The target is Ubiquitin-like protein 5.

Target sequence: MIEVVCNDRLGKKARIKCNTDDTIRDLKKLIAAQTGTRWNKIVLKKWYTIFKDHISLGDYEIHYGMNLELYYQKNRIPSSCPSPSSHPHFPH

Starting nanobody, numbered sequentially along the chain: EVQLVESGGGLVQPGGSLRLSCAASGFTFSDYSMSWVRQAPGKGLEWVSYISRRGRVINYADSVKGRFTISRDNSKNTLYLQMNSLRAEDTASYYCARNNDYTNEFDVWGQGTLVTVSS

In silico complex, binder last:
């Protein structure tokens, strides 16, 4: 049992209890249950990795307290969506 | 003291290869995902590659995909970047950076190693 933190673009945080054996799809379904959205509209990302549905949290090396980026995809969302956070935090 | 030290830079002809190393000390290396970041002369920072703590997750910038290979050896506390098919636009100082998965920042940097690709 681990807990991950999912942050949306508005700064709202969701804390999700899950298992490392869960898939990304399972995590999306847990998030959807808390937010009232459809799981297949959810995109999860960390750093430069967009997480694929069928891979386990453990295989992505997601660990307790890890901060995941949460996005909601709509049919009309422009392809520029590939990274509002593609601007990584660099020291100057 | 937490420290990252890059090495392996130098002058190489276009199409050539170099292997960069980054020696980590003063922290538990295997607990951190790592990145390579580069800065061309007079330009801003450009993220190059990422590797997860155990190496299961690896990503590259589109500009280097297929030519560069990131790897790590946690038993030696060392991060690597194999650079093949080098081009003039790869000329930059290359920095090893420690990722912070809780703040989404690069929180430790090395001093950099210069790679010059020129005929």
């Amino acid at each position: 049992m681990i807990e991950v933190v999912c942050n949306d673009r508005l700064g709202k945080k969701a804390r999700i209890k899950c298992n490392t054996d869960d898939t990304i799809r399972d995590l999306k379904k847990l998030i959807a249950a808390q937010t009232g959205t459809r799981w297949n509209k959810i995109v999860l990302k960390k750093w430069y990795t967009i997480f694929k549905d069928h891979i386990s949290l453990g295989d992505y090396e997601i660990h307790y307290g890890m901060n995941l980026e949460l996005y909601y995809q709509k049919n009309r969302i422009p392809s520029s969506c590939p990274s509002p956070s593609s601007h990584p935090h660099f020291p100057h | 003291e937490v420290q990252l030290v890059e090495s392996g830079g130098g002058l190489v002809q276009p199409g050539g290869s170099l292997r960069l190393s980054c020696a980590a000390s003063g922290f538990t290396f295997s607990d951190y995902s790592m990145s390579w970041v580069r800065q061309a002369p007079g330009k801003g920072l450009e993220w190059v590659s990422y590797i997860s703590r155990r190496g299961r997750v690896i990503n590259y910038a589109d500009s280097v995909k297929g030519r560069f290979t990131i790897s790590r050896d946690n038993s030696k506390n060392t991060l690597y970047l194999q650079m093949n098919s080098l081009r003039a636009e790869d000329t930059a100082s290359y920095y090893c950076a420690r990722n912070n998965d809780y703040t989404n920042e690069f929180d430790v940097w090395g001093q950099g190693t210069l790679v010059t690709v020129s005929s």

All structures here were modeled, so every effect on binding is a prediction rather than a measurement.

The first variant made two mutations in the binder's CDR3 loop, Asn99 to Met and Asn104 to Asp. Asn99 had rested against the target's Trp47, and Asn104 had hydrogen-bonded to its Lys46. The pair was computed to be strongly favorable and became the current lead. Met99 still lay against Trp47, while Asp104 formed a salt bridge with Lys46. A greasier neighbor for the aromatic ring and a negative partner for the lysine could both have helped.

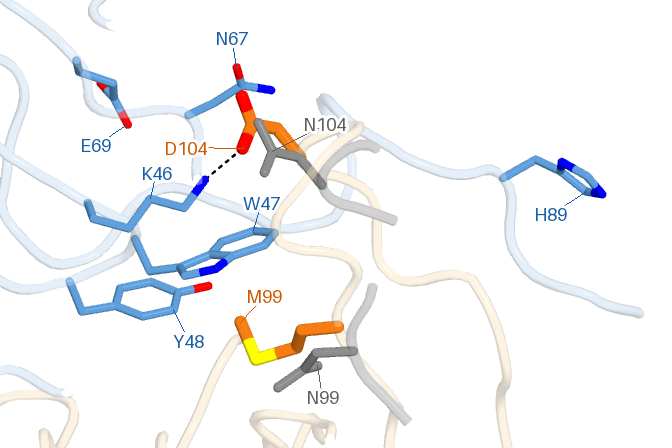
Asn99 to Met and Asn104 to Asp near the target's Lys46 and Trp47, with old side chains gray, new ones orange and target residues blue. Throughout, dashed lines are the polar contacts of just the one model drawn; the discussion ignores those that don't recur across predictions.

In CDR2, Arg53 to Ser was combined with Gly55 to Tyr. Both original residues had hydrogen-bonded through their backbones to the target's Glu61, and Arg53 had also bonded to and leaned on its His63. The computed effect was highly unfavorable. Ser53 bonded to Glu61 but left His63, Tyr55 only grazed Glu61, and the binder's Asp101 lost His63 too. Either the shorter side chain or the loss of a flexible glycine may have been responsible.

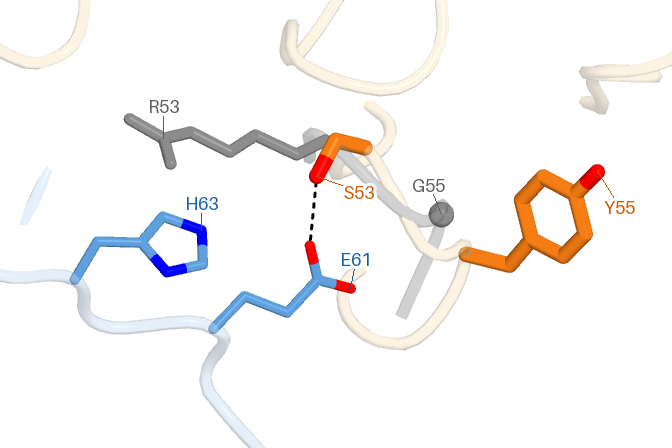
Arg53 to Ser and Gly55 to Tyr, with the target's Glu61 and His63.

Glu105 to Gln removed the charge from a CDR3 residue that sat against the target's Pro88. This was computed to be essentially neutral, and the current lead stayed. Gln105 merely brushed the target's Trp47, suggesting that the proline contact had contributed little.

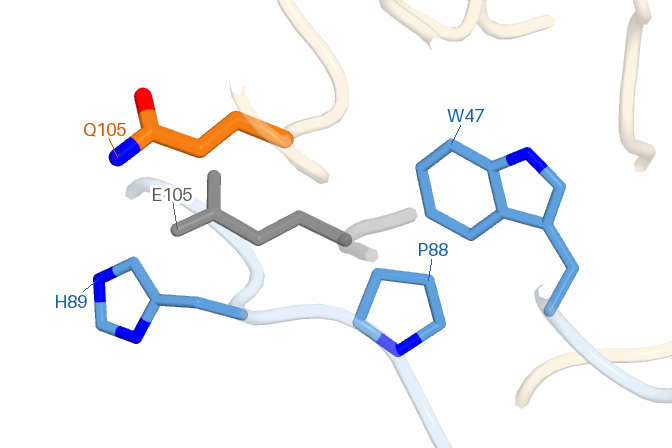
Glu105 to Gln, with the target's Trp47, Pro88 and His89.

Arg53 to Asn changed only the residue that engaged the target's Glu61 and His63. The mutation was computed to be unfavorable. Asn53 preserved the backbone bond to Glu61 but no longer touched His63, probably because it lacked arginine's reach.

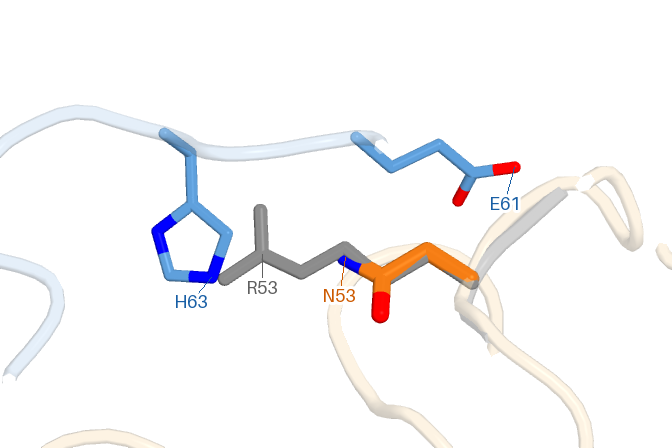
Arg53 to Asn beside the target's Glu61 and His63.

The next variant paired Tyr50 to Lys in CDR2 with Asp101 to Ser in CDR3. Tyr50 had lain against the target's Trp47 and Tyr48. Asp101 had hydrogen-bonded to its Trp47 and His63, made backbone bonds to Lys46 and Asn67, and touched Met66. Together the mutations were computed to be very unfavorable. No reliable binding pose emerged, so the new contacts were unknown, though giving up both an aromatic surface and a well-connected acid was a plausible cause.

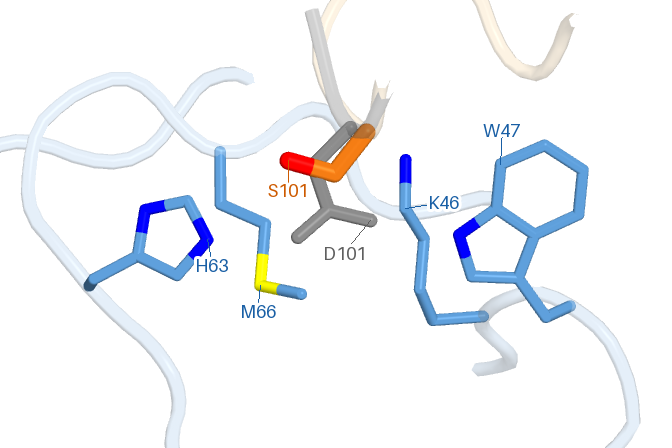
Asp101 to Ser, laid onto the earlier pose, with the target's Lys46, Trp47, His63 and Met66.

Ser52 to Leu and Arg53 to Lys altered the CDR2 neighbors that hydrogen-bonded to the target's Glu61, with Arg53 also holding His63. The computed result was strongly unfavorable. The binder shifted, leaving Leu52 against the target's Tyr60 and Glu61 and Lys53 out of touch with His63. The binder's Gly55 and Arg56 also lost their bonds to the target's Glu61 and Gly58, respectively. Leucine has no hydroxyl to offer a glutamate, which may have helped unseat the loop.

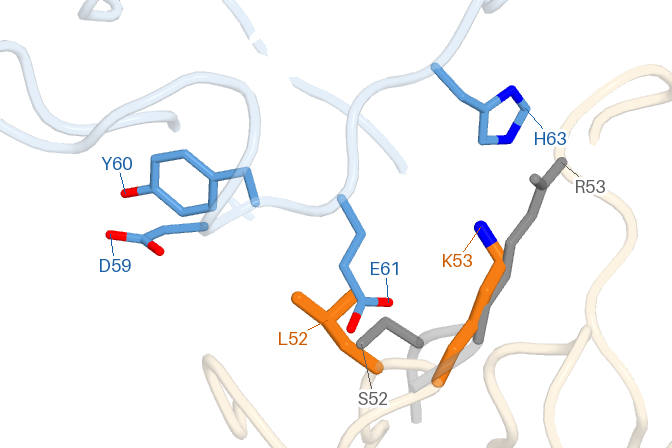
Ser52 to Leu and Arg53 to Lys, with the target's Asp59, Tyr60, Glu61 and His63.

Another variant combined Arg53 to Thr with Asp101 to Phe, replacing two binder residues that hydrogen-bonded to the target's His63 from different loops. It was computed to be deeply unfavorable, and the model could not place the binder with confidence. Threonine is short and phenylalanine's ring cannot replace a carboxylate's hydrogen bonds, so the histidine may have lost its partners on both sides.

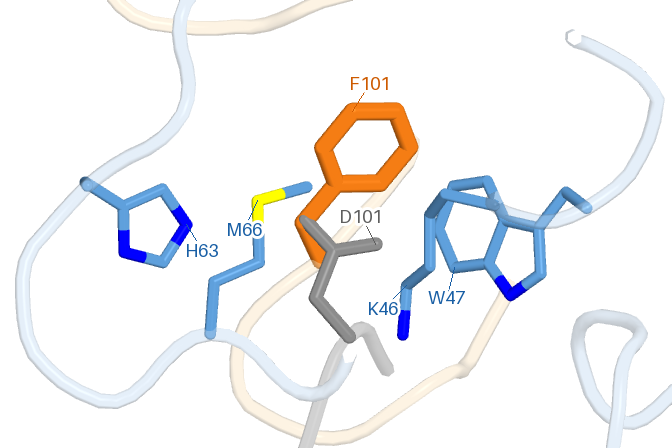
Asp101 to Phe among the target's Lys46, Trp47, His63 and Met66.

Met99 to Trp enlarged the CDR3 side chain resting on the target's Trp47. This was computed to be unfavorable by a wide margin. Trp99 kept that contact, and new ones appeared elsewhere, but the binder's Asp101 came away from the target's Lys46 and its Tyr50 from the target's Tyr48. The rigid double ring was probably too bulky for a space that had accommodated asparagine and methionine.

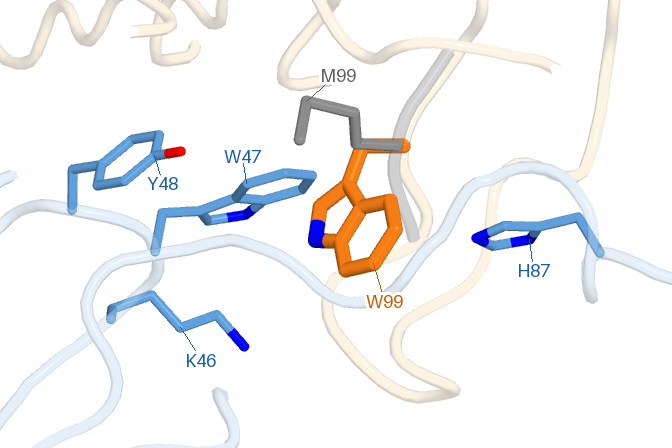
Met99 to Trp, with the target's Lys46, Trp47, Tyr48 and His87.

Ser52 to Gly was then tried with Arg53 to Lys, at the positions that gripped the target's Glu61 and His63. The combination was computed to be highly unfavorable and gave no dependable pose. Glycine, like leucine, lacks serine's hydroxyl, although the accompanying lysine prevented a clean verdict on position 52.

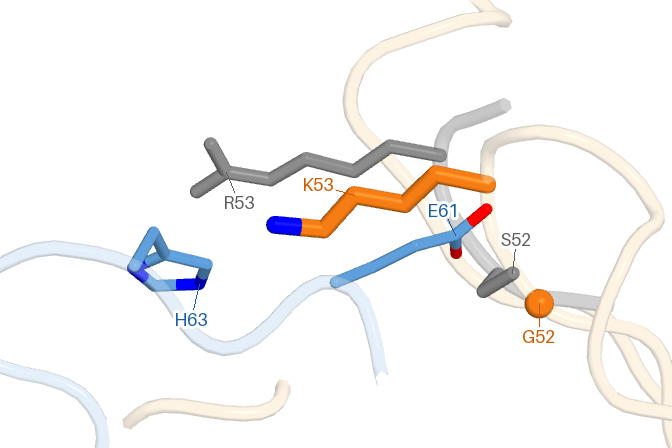
Ser52 to Gly and Arg53 to Lys near the target's Glu61 and His63.

Glu105 to Lys reversed the charge of the CDR3 residue beside the target's Pro88. The mutation was computed to be favorable, and this variant became the current lead. Lys105 made only glancing contact with the target's Trp47, much as glutamine had, so the contacts did not explain the gain.

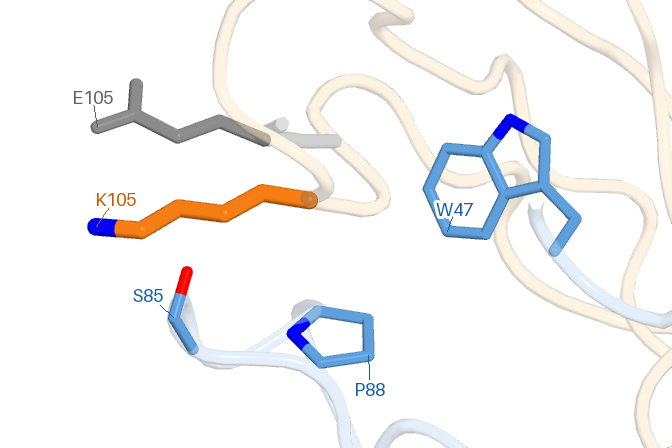
Glu105 to Lys, with the target's Trp47, Ser85 and Pro88.

Farther along CDR2 came Val57 to Asp and Asn59 to Met. Val57 had nestled against the target's Thr49 and Tyr60, while Asn59 had hydrogen-bonded to its Thr49 and the backbone of Tyr48. The pair was computed to be very unfavorable, with no trustworthy pose. Putting a charge in a nonpolar contact and a nonpolar chain in a hydrogen-bonding spot may have mismatched both sites.

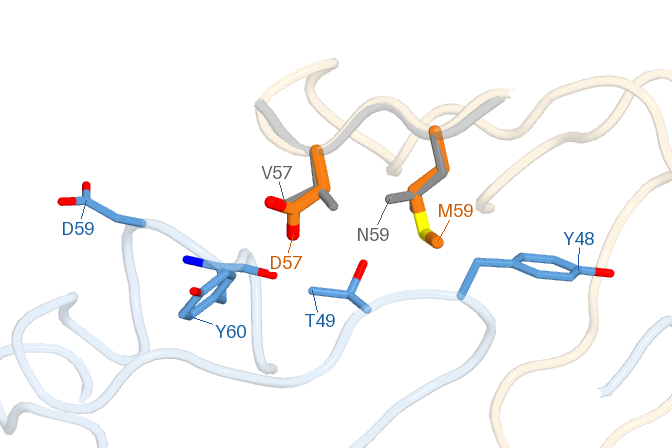
Val57 to Asp and Asn59 to Met, laid onto the earlier pose, with the target's Tyr48, Thr49, Asp59 and Tyr60.

Arg53 to Lys was next made alone, keeping a positive charge where arginine had bonded to the target's Glu61 and His63. It was computed to be unfavorable. Lys53 retained the hydrogen bonds but no longer packed against His63, which suggested that arginine's broad, flat tip mattered beyond its charge. The penalty was smaller than in the variants pairing this mutation with a change at Ser52, hinting that the serine mattered as well.

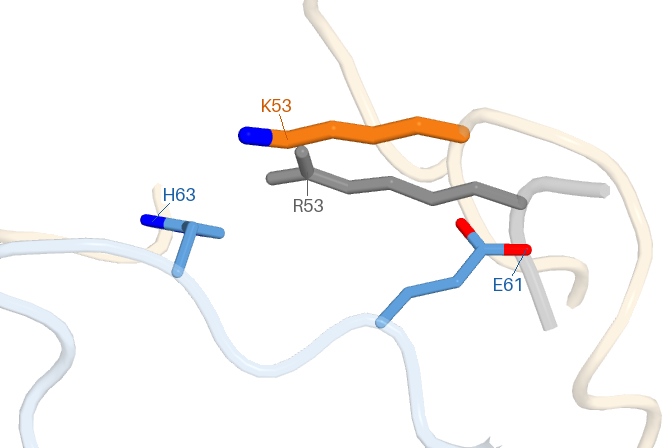
Arg53 to Lys beside the target's Glu61 and His63.

Ser52 to Asn and Arg53 to Phe put an amide and an aromatic ring in place of the same partners of the target's Glu61 and His63. The computed effect was severely unfavorable, and the binder's placement was uncertain. Asparagine may have been too large for serine's niche, or phenylalanine may have been unable to reproduce arginine's hold on the histidine.

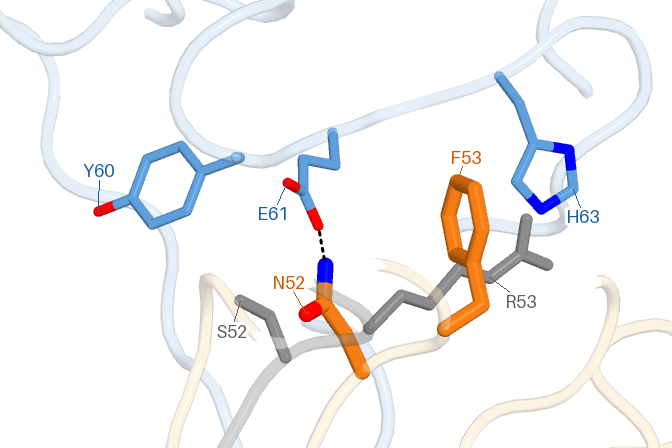
Ser52 to Asn and Arg53 to Phe, with the target's Tyr60, Glu61 and His63.

Asp104 to Gln neutralized the CDR3 residue that formed the salt bridge with the target's Lys46. This change was computed to be unfavorable. Gln104 hydrogen-bonded to the target's Lys46 and Glu69 and touched its Trp47, yet these contacts apparently fell short of the charge pair. That supported a role for Asp104 in the first variant's gain.

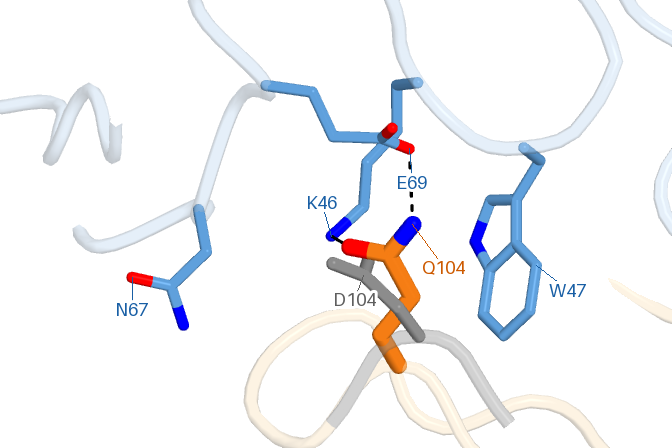
Asp104 to Gln, with the target's Lys46, Trp47, Asn67 and Glu69.

In CDR1, Ser35 to Asn replaced a residue that only skimmed the target's Tyr48. The mutation was computed to be strongly unfavorable. Asn35 found no consistent partner on the target, while the binder's Tyr50 lost its contact with Tyr48 and Asn59 lost its bond to that residue's backbone. The larger side chain probably disturbed neighbors that did the binding.

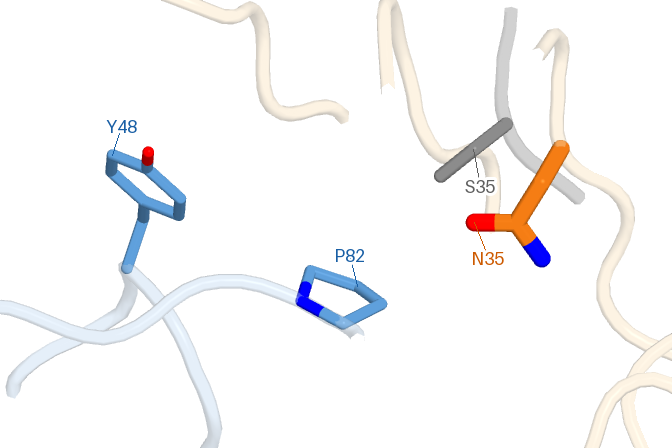
Ser35 to Asn, with the target's Tyr48 and Pro82.

Lys105 to Ser shortened a CDR3 side chain in faint contact with the target's Trp47. It was computed to make little difference, and the current lead kept its lysine. Ser105 touched Trp47 just as lightly, so a positive charge did not appear essential there.

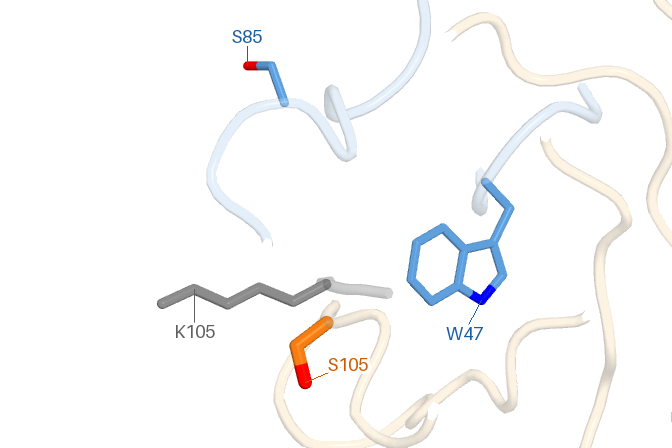
Lys105 to Ser, with the target's Trp47 and Ser85.

Arg54 to Lys changed a CDR2 residue that lay against the target's Glu61 and bonded to it through the backbone. The computed effect was about neutral, and the mutation was not carried forward. Lys54 kept both interactions, presumably because a backbone bond and a long, basic side chain were available from either residue.

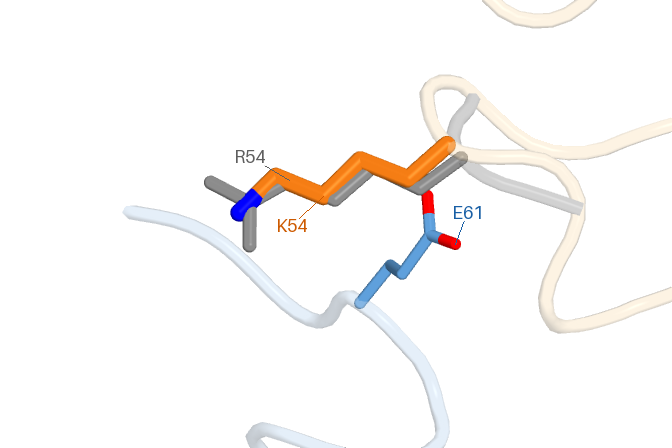
Arg54 to Lys beside the target's Glu61.

Tyr50 to Asp and Asp101 to Tyr exchanged the ring lying on the target's Trp47 and Tyr48 with the acid that hydrogen-bonded to its Trp47 and His63. The swap was computed to be highly unfavorable. The pose moved, and Asp50 scarcely reached Tyr48. Tyr101 packed against the target's Lys46, Trp47 and Met66 but lost the bonds to Trp47 and His63. Each site seemed to prefer its original chemistry, though their separate effects were unknown.

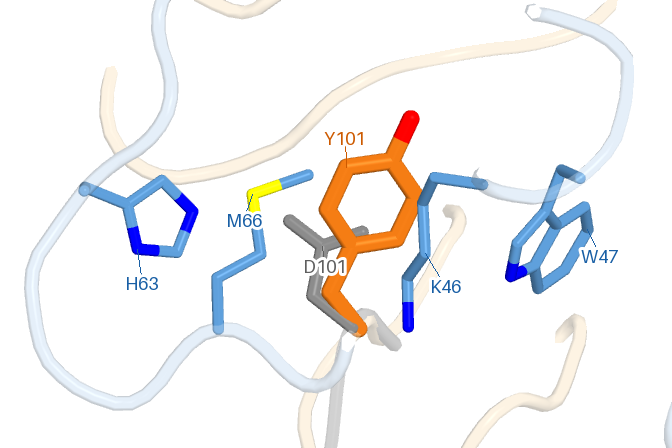
Asp101 to Tyr, with the old binder laid onto the new pose, among the target's Lys46, Trp47, His63 and Met66.

Asn59 to Gln lengthened the CDR2 amide that hydrogen-bonded to the target's Thr49 and Tyr48 backbone. This was computed to be very unfavorable, and no convincing pose was found. Since the amide itself was retained, the extra carbon probably put it out of register with its partners.

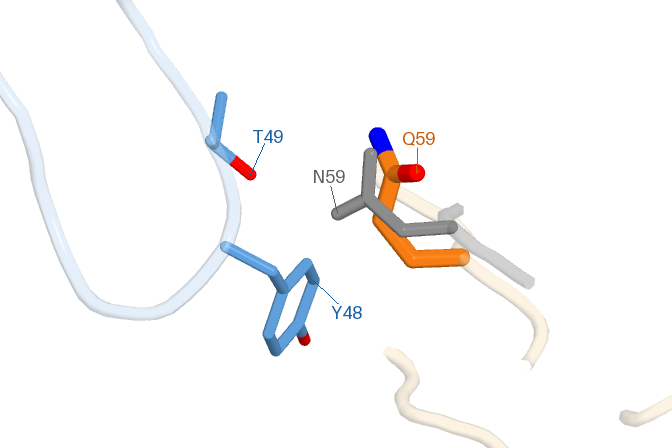
Asn59 to Gln, with the target's Tyr48 and Thr49.

The best design overall carried Asn99 to Met, Asn104 to Asp and Glu105 to Lys. Its modeled interface was confident, and the mutations together were computed to be strongly favorable relative to the start.

Final sequence: EVQLVESGGGLVQPGGSLRLSCAASGFTFSDYSMSWVRQAPGKGLEWVSYISRRGRVINYADSVKGRFTISRDNSKNTLYLQMNSLRAEDTASYYCARMNDYTDKFDVWGQGTLVTVSS

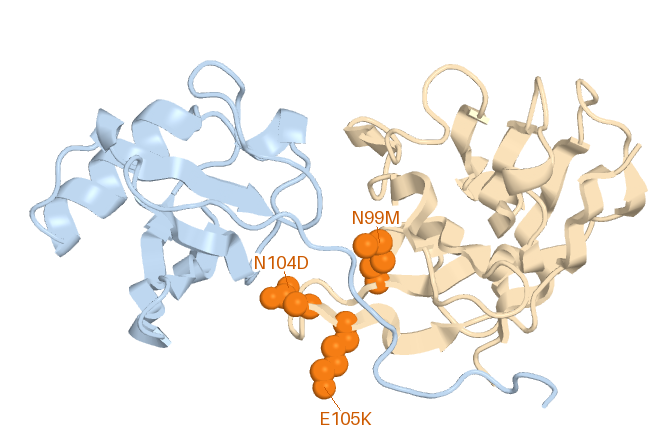
The final complex, with the target pale blue, the binder pale orange and side chains that differ from the start as orange spheres.

The predictions favored a binder that met the target's Lys46 with an acid, Asp104, and covered its Trp47 and Tyr48 with the flexible Met99 and aromatic Tyr50. Asp101 tied together the target's Lys46, Trp47 and His63, though it was only ever replaced alongside another residue. In CDR2, the models preferred arginine at 53 against the target's His63 and asparagine at 59 for its Tyr48 and Thr49. The small hydroxyl of Ser52 and the loop's backbone held the target's Glu61, while Val57 supplied a nonpolar contact with its Tyr60.

There was some freedom at binder position 54, where lysine matched arginine, and at 105, where serine matched lysine. Elsewhere, the predictions argued against added bulk at 35 or 99, a longer amide at 59, a neutral amide at 104, and any of the tested replacements for Arg53.